# Mutating an antibody Fv against MazF5

The starting design is an antibody Fv modelled on MazF5, a probable endoribonuclease from Mycobacterium tuberculosis. All structures and binding effects described here are computed, not measured.

Target: MTALPARGEVWWCEMAEIGRRPVVVLSRDAAIPRLRRALVAPCTTTIRGLASEVVLEPGSDPIPRRSAVNLDSVESVSVAVLVNRLGRLADIRMRAICTALEVAVDCSR

Starting design: VH: EVQLVQSGAEVKKPGSSVKVSCKASGYSDTWDEMHWVRQAPGQGLEWIGEIYALSGDTKYNQKFKDRATLTVDKSTSTAYMELSSLRSEDTAVYYCARMLFWDPNYDDNVWGQGTLVTVSS VL: DIQMTQSPSSVSASVGDRVTITCKASQSGIFYVAWYQQKPGKSPKLLIYKPSGLSSGVPSRFSDSGSGTDFTLTISSLQPEDFATYFCQQSTRYTVTFGGGTKVEIK

This is the structural model for those sequences.
């Protein structure tokens, strides 16, 4: 039985029109079982260097290929499309991701 | 880009085990999921299971759950499939394969060359 | 498990013919369907992955369609090099399943 996703975890996600890619789970843990959905940010291997991106490195992050977490592309997905867990990000990575999300949604306005 | 090179053909007696290796190479030898599929002579493709190298998690076809063991040696970028309690109907070509479409600049749907396992008395 | 019923099991056709192969899933909830070509003695080769399309180097005469539980592969104008066996493949969260295969023979 596959455990539910939790905040800060990296999962393989089947995205309907794109295929499979790693995503970072952003939702607070309490919301996931209630909604049966999670807010996620996809990891892309096209790295643009934007302040709304966080680069993950193989070996130190649970990602098989150098990629950027793209906070401009946050979306809600069903937990059913989170196929398998790659691992959990360190807290310092999640703080960087939160900062990048603030940039993406212009929280300083 | 990614290449999957499998160990050579094997001839086995019923009741024994076989362990097939699959060495991945390409980009930094880093990968996550690996599938195993077999094909009996003149027959279709049968999925055995998959392993996720980063987590160590496995998923098995229920038919093989009690006899198949998938493992990974990350230091050598090699996946293994062990099938125990062999029977004549286990005679097949065994493939390792990646089935992933993350980045169009990478060829992530890649199959090994296959390993013939013959089980005969 | 989701069963993939592939038909026909074989077809004889002439060069230039349109060939259609179907796969029917026993239930919905499939993440994707992929189509493979396999020549004797070779590993399967990916042709098409729905939703994205043709694999690199695959001729445009190969196309797919379908949704829900019914999926097709079409070869719009059969060529001599298309003599092979074709498989559909589905994936779900839990399992991967292949169709039984369709042998395409050239008359």
């Amino acid at each position: 039985m596959t455990a539910l996703p939790a905040r800060g975890e990296v999962w393989w996600c089947e995205m309907a029109e794109i295929g499979r890619r790693p995503v970072v789970v952003l939702s607070r843990d309490a919301a996931i079982p209630r909604l049966r959905r999670a807010l996620v940010a996809p990891c892309t291997t096209t790295i643009r260097g934007l302040a709304s991106e966080v680069v993950l490195e193989p070996g130190s992050d649970p990602i098989p290929r150098r990629s950027a977490v793209n906070l401009d592309s946050v979306e809600s997905v069903s937990v059913a499309v989170l196929v398998n867990r790659l691992g959990r990000l360190a807290d310092i990575r999640m703080r960087a991701i939160c900062t990048a999300l603030e940039v993406a949604v212009d929280c300083s306005r | 880009e990614v290449q999957l090179v499998q160990s050579g053909a094997e001839v086995k007696k019923p009741g024994s085990s076989v362990k097939v290796s699959c060495k991945a190479s390409g980009y930094s030898d880093t990968w996550d999921e690996m599938h195993w599929v077999r094909q009996a002579p003149g027959q279709g493709l049968e999925w055995i299971g998959e392993i996720y190298a980063l987590s160590g998690d496995t998923k098995y076809n229920q038919k093989f759950k009690d006899r198949a063991t998938l493992t990974v040696d990350k230091s050598t970028s090699t996946a293994y499939m062990e099938l125990s309690s062999l029977r004549s109907e286990d005679t097949a070509v065994y493939y390792c394969a990646r089935m992933l479409f993350w980045d169009p600049n990478y060829d992530d749907n890649v199959w090994g060359q296959g390993t013939l396992v013959t089980v005969s008395s | 498990d989701i069963q993939m019923t592939q038909s026909p099991s074989s077809v004889s056709a002439s060069v230039g013919d349109r060939v259609t192969i179907t796969c029917k899933a026993s239930q919905s909830g499939i993440f994707y369907v992929a189509w493979y070509q396999q020549k004797p003695g070779k590993s399967p080769k990916l042709l098409i992955y729905k939703p994205s399309g043709l694999s690199s180097g695959v001729p445009s005469r190969f196309s797919d369609s379908g949704s829900g539980t019914d999926f097709t592969l079409t070869i719009s104008s059969l060529q001599p090099e298309d003599f092979a066996t074709y498989f559909c493949q589905q994936s779900t969260r839990y399992t991967v399943t292949f169709g039984g295969g369709t042998k395409v023979e050239i008359k």

The prefixes H: and L: mark the antibody's heavy and light chains, and unprefixed residues belong to the target. Numbering is sequential along each chain.

In CDR-H3, H:W102 nestles among W12, R21, P22, C43, T45, I63, P64, R65 and S67. Nearby, H:D103 hydrogen-bonds to T45 and H:D108 forms a salt bridge with R65. CDR-H2 lies against W12, I63, N84 and L86, while the light chain reaches E14, E17 and V81 to V83. This design is the first lead, and each mutant is built from, and compared with, the current lead.

1. H:F101M replaces a ring that grazes I18 to R21, and H:Y106D replaces one resting on R65. The variant is predicted to preserve affinity, and the lead is unchanged. H:M101 makes a backbone hydrogen bond with R20, and H:D106 forms a salt bridge with R65. Packing lost elsewhere, on P64, L86 and E14, may offset these gains.

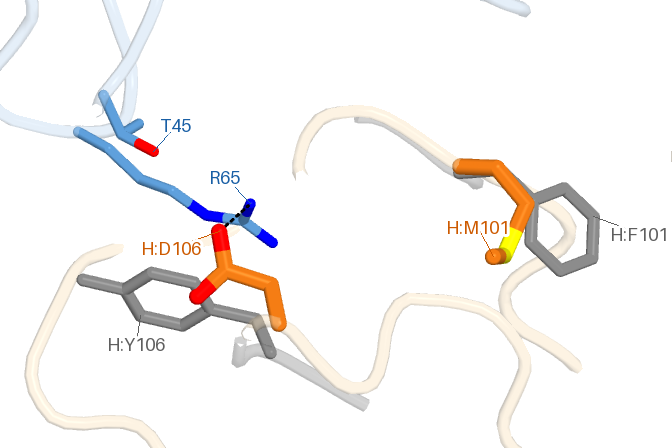
H:F101M and H:Y106D near T45 and R65, with old side chains gray, new ones orange and target residues blue. Only one of the repeated predictions is pictured each time, with dashes for its possible hydrogen bonds; some don't hold up in repeat predictions, and the text doesn't count them.

2. H:W102T shrinks the tryptophan that also hydrogen-bonds to R21 and C43, while L:Y32R replaces a tyrosine lying against E14. Introducing both is expected to lower binding sharply, and they are dropped. The mutant cannot be placed reliably on the target. Threonine probably leaves the tryptophan's site underfilled, though the arginine may contribute.

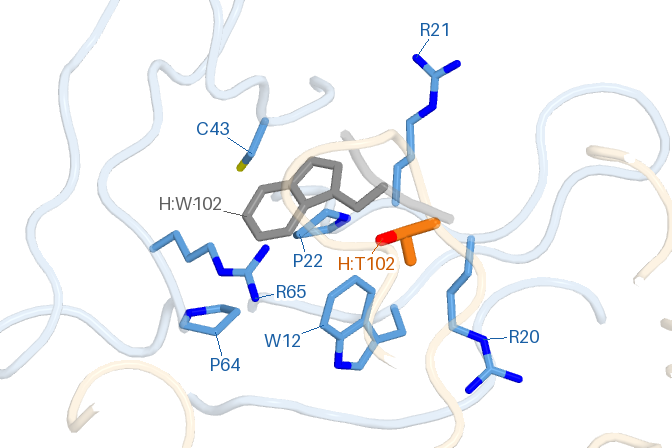
H:W102T with W12, R20, R21, P22, C43, P64 and R65.

3. H:L54F enlarges a leucine touching I63 and L86, and L:P51K replaces a proline against E17. Predicted affinity improves slightly, making this the current lead. The phenylalanine additionally reaches P62 and P64, whereas the lysine only brushes E17. Wider nonpolar coverage could explain the gain, but neither mutation is tested alone.

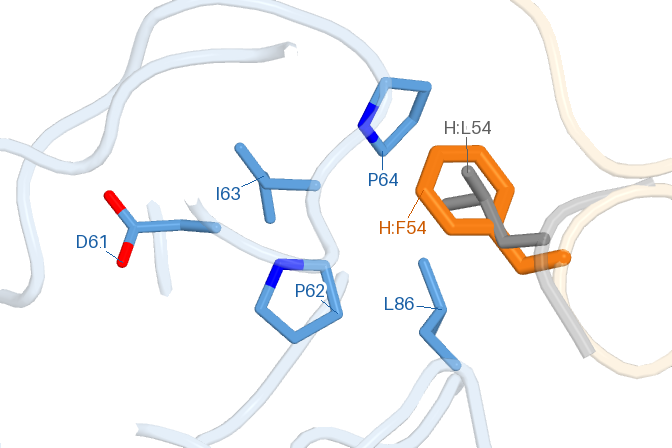
H:L54F beside D61 to P64 and L86.

4. H:E33F removes a salt bridge to R20, and H:F54L reverts the ring covering P62 to P64 and L86. This variant is computed to enhance affinity and becomes the current lead. The pose shifts: H:F33 lies against W12, R20 and N84, while H:L54 retains only L86. An aromatic face can pack against both tryptophan and arginine, which may be worth more here than the charge pair.

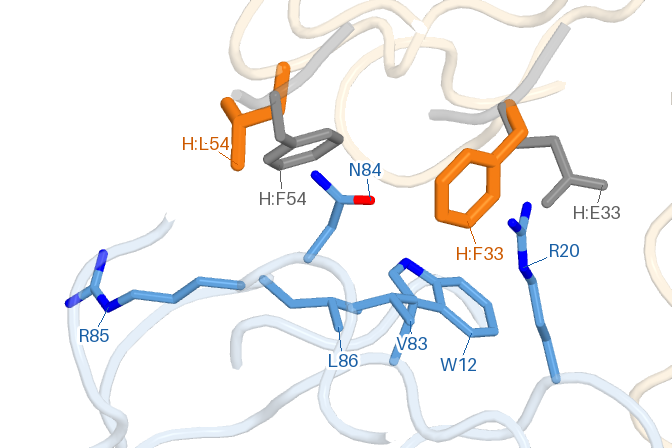
H:E33F and H:F54L near W12, R20 and V83 to L86, with the old binder overlaid on the new pose.

5. H:L100V, H:Y106L and L:T92S alter residues that respectively touch W12, rest on R65 and graze E14. Introducing them is predicted to lower binding, so the lead stands. Neither new heavy-chain residue keeps a steady contact, while the serine still skims E14. Valine may be too short to reach W12, and the lost hydrogen bond from H:D103 to T45 could add to the cost.

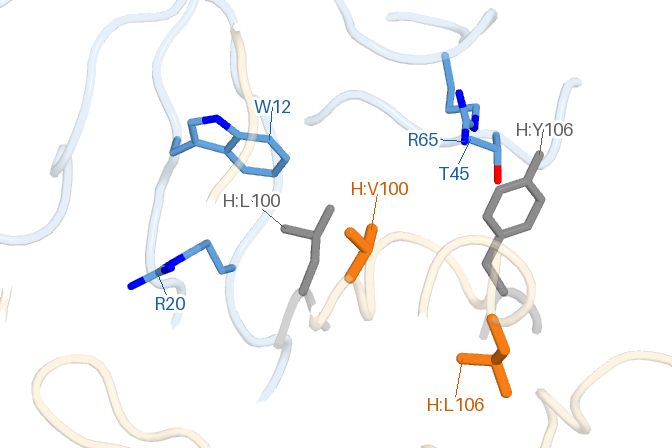
H:L100V and H:Y106L with W12, R20, T45 and R65.

6. H:Y52W replaces a tyrosine that contacts W12, N84 and R85, hydrogen-bonding to W12 and the R85 backbone. H:F101I changes a ring at the edge of I18 and R20. Modelled affinity worsens greatly, and both are discarded. The tryptophan still meets W12 and N84 but makes neither hydrogen bond, and the isoleucine remains peripheral. This suggests that the site suits tyrosine's size and hydroxyl.

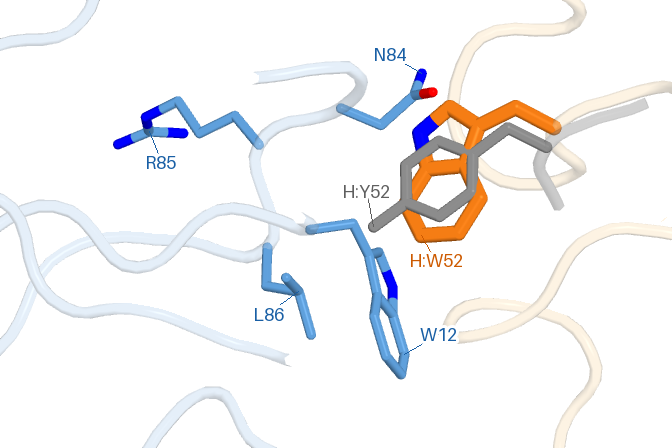
H:Y52W beside W12, N84, R85 and L86.

7. H:R98F removes a positive charge near R65, and H:W102Y swaps the ring lodged among P22, C43, I63 and their neighbours. The variant is predicted, with some doubt, to lower affinity and is not kept. H:F98 has no stable contact. The tyrosine hydrogen-bonds to S67 and the T44 backbone but gives up I63, P64 and the bond to C43, so it may fill the site less well.

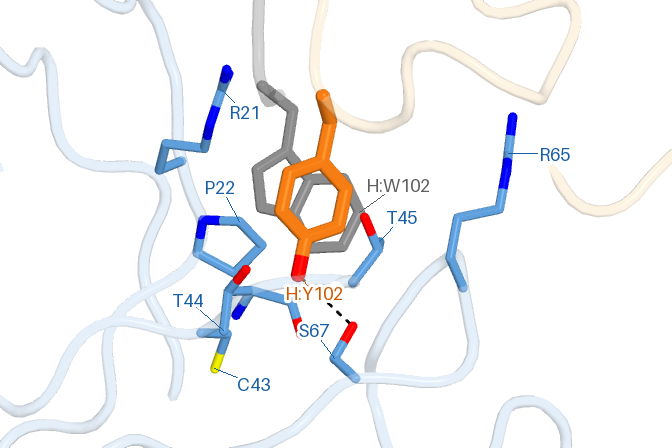
H:W102Y among R21, P22, C43 to T45, R65 and S67.

8. H:D57N neutralizes a hydrogen-bond partner of N84, and H:N105H changes a residue with no lasting target contact. Introducing the pair is expected to raise binding, and it becomes the current lead. H:N57 keeps the bond, and H:H105 stays uninvolved. Elsewhere, H:K59 gains a salt bridge to E14, while R65 loses both its bridge to H:D108 and its proximity to H:R98. A better charge balance is plausible, but the direct contacts do not explain the gain.

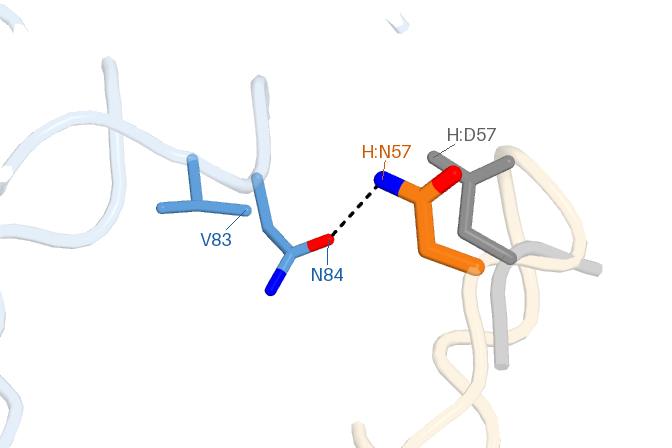
H:D57N next to V83 and N84.

9. H:H35Y and L:K50L change residues that skim R20 and I18 respectively, and H:W102A removes the ring bonded to the C43 backbone. Computed affinity falls steeply, and the lead is retained. H:Y35 hydrogen-bonds to R20 and L:L50 grazes E17, but the alanine meets only R21 and the R20 backbone. Every mutant lacking H:W102 has fared worse or probably worse, which implicates the tryptophan without isolating it.

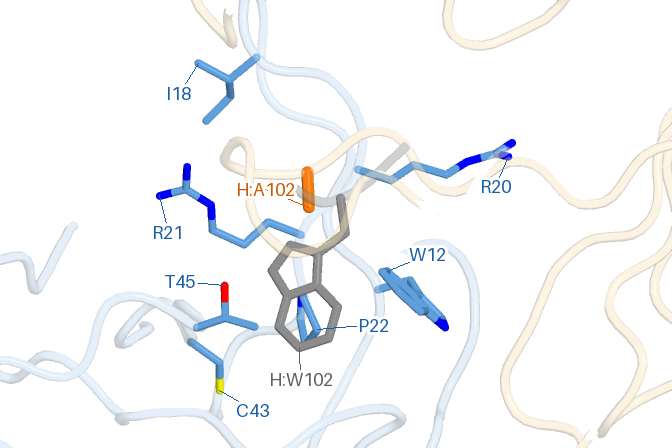
H:W102A with W12, I18, R20 to P22, C43 and T45.

10. H:W31V shrinks a residue that covers P62, I63 and L86 and hydrogen-bonds to W12 and the L86 backbone. L:R93L replaces an arginine touching E14 and bonded to the A80 backbone. The variant is modelled as affinity-lowering and is set aside. Valine keeps the W12 bond and touches P64 and L86, while leucine still meets E14. Lost coverage of P62 and I63, along with the bonds to L86 and A80, may account for the decline.

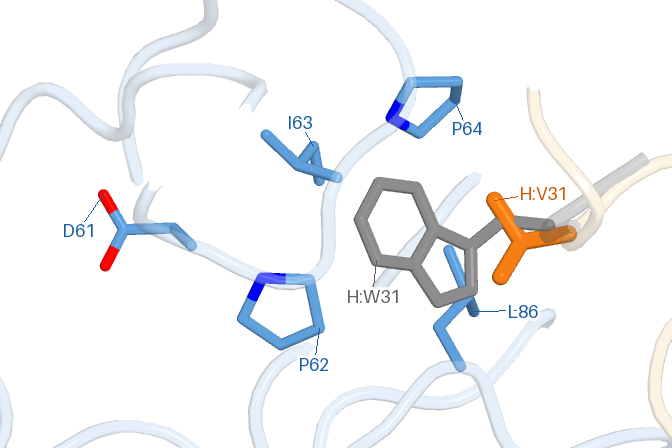
H:W31V beside D61 to P64 and L86.

11. H:W31Y changes that same tryptophan, H:Y106D replaces the ring on R65, and L:S91H alters a residue without steady contact. Introducing them is predicted to raise binding slightly, and all three enter the current lead. H:Y31 keeps the W12 bond and spans P62, I63, P64 and L86, suggesting that an aromatic ring suits this nonpolar patch. H:D106 has no stable contact and L:H91 only brushes R20, but H:D108 regains its salt bridge with R65, which may also help.

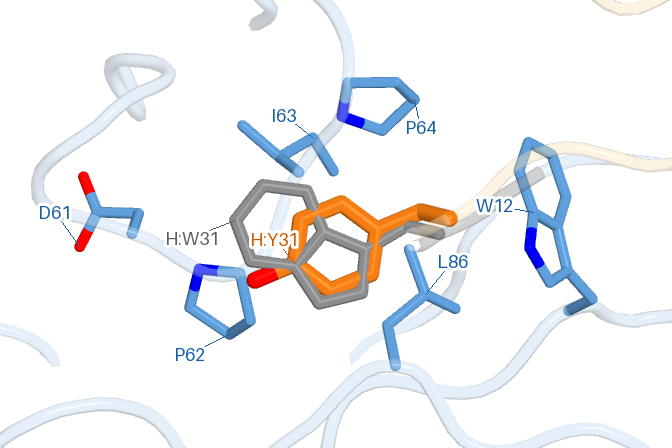
H:W31Y with W12, D61 to P64 and L86.

12. H:F101M replaces the ring skimming I18 and R20, and L:F31I replaces one lying on A16 and E17. Predicted affinity worsens, so neither is carried forward. The isoleucine keeps both partners, while the methionine holds none. H:W102 loses its R21 packing and C43 bond, and H:Y31 loses its W12 bond, so the cost may be indirect.

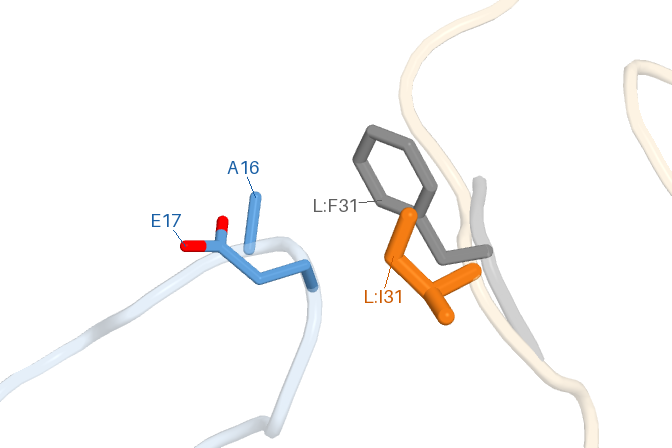
L:F31I against A16 and E17.

13. H:N109H changes a residue with no regular target partner, and L:R93I replaces the arginine against E14. The variant is computed to be roughly affinity-preserving, and the lead stays. The histidine remains unengaged, while the isoleucine touches E14 and M15. The arginine's charge therefore seems dispensable, which hints that H:W31V was the costlier mutation in mutant 10.

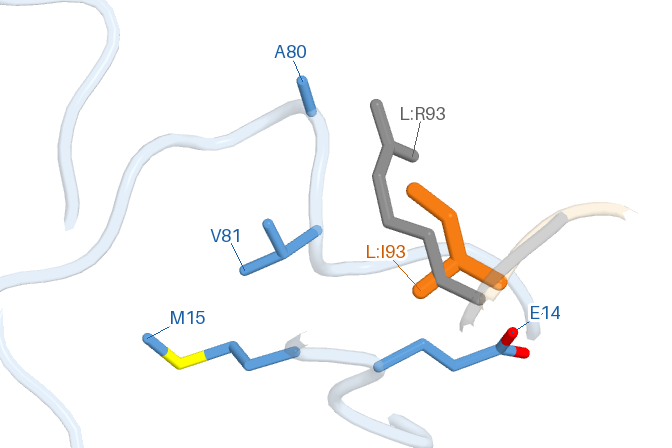
L:R93I near E14, M15, A80 and V81.

14. H:F33I replaces the ring against W12, R20 and N84, L:F31I replaces the one on A16 and E17, and L:H91F alters a residue grazing R20. Introducing them is expected to lower binding, and they are not adopted. H:I33 loses N84, L:I31 moves onto M15 and A16, and L:F91 has no steady partner. H:Y52 also releases R85, so H:F33 may help seat its neighbours, although L:F31I appears in weaker-ranked mutant 12 too.

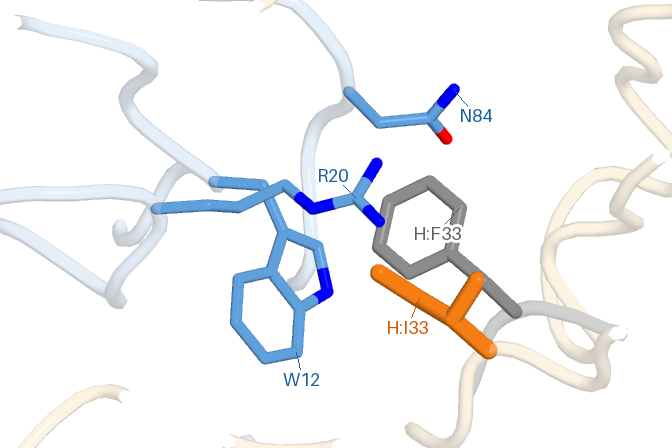
H:F33I with W12, R20 and N84.

The best design overall is mutant 11, predicted to bind far better than the start, with a confidently modelled interface. It carries H:W31Y, H:E33F, H:D57N, H:N105H, H:Y106D, L:P51K and L:S91H.

Final design: VH: EVQLVQSGAEVKKPGSSVKVSCKASGYSDTYDFMHWVRQAPGQGLEWIGEIYALSGNTKYNQKFKDRATLTVDKSTSTAYMELSSLRSEDTAVYYCARMLFWDPHDDDNVWGQGTLVTVSS VL: DIQMTQSPSSVSASVGDRVTITCKASQSGIFYVAWYQQKPGKSPKLLIYKKSGLSSGVPSRFSDSGSGTDFTLTISSLQPEDFATYFCQQHTRYTVTFGGGTKVEIK

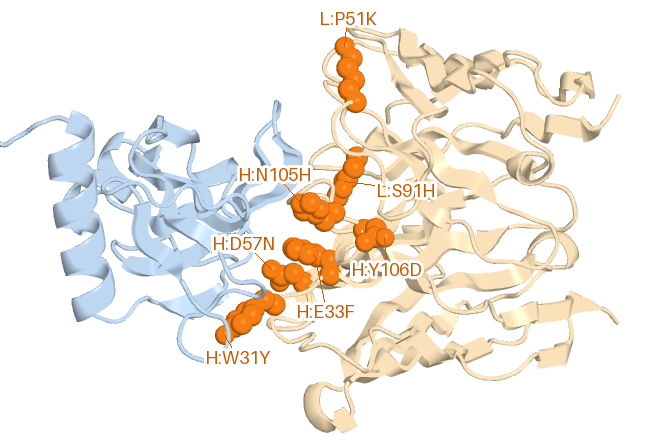
The final complex, with the target pale blue, the binder pale orange and side chains that differ from the start shown as orange spheres.

Against MazF5, the predictions favor an interface carried by heavy-chain aromatics, though grouped mutations make each assignment an inference. They favor tryptophan at H:102 for the site around P22, C43 and I63, and phenylalanine at H:33 against W12, R20 and N84. Tyrosine suits H:52, where it bonds to the R85 backbone, and tyrosine or tryptophan suits H:31 over P62, I63 and L86. Supporting choices are leucine at H:100, asparagine at H:57 facing N84, aspartates at H:103 and H:108 for T45 and R65, and probably phenylalanine at L:31. Positions H:106, H:109 and L:93 appear more tolerant. The models argue against trading the central rings for small or branched side chains, or enlarging H:Y52 at the expense of its hydrogen bonding.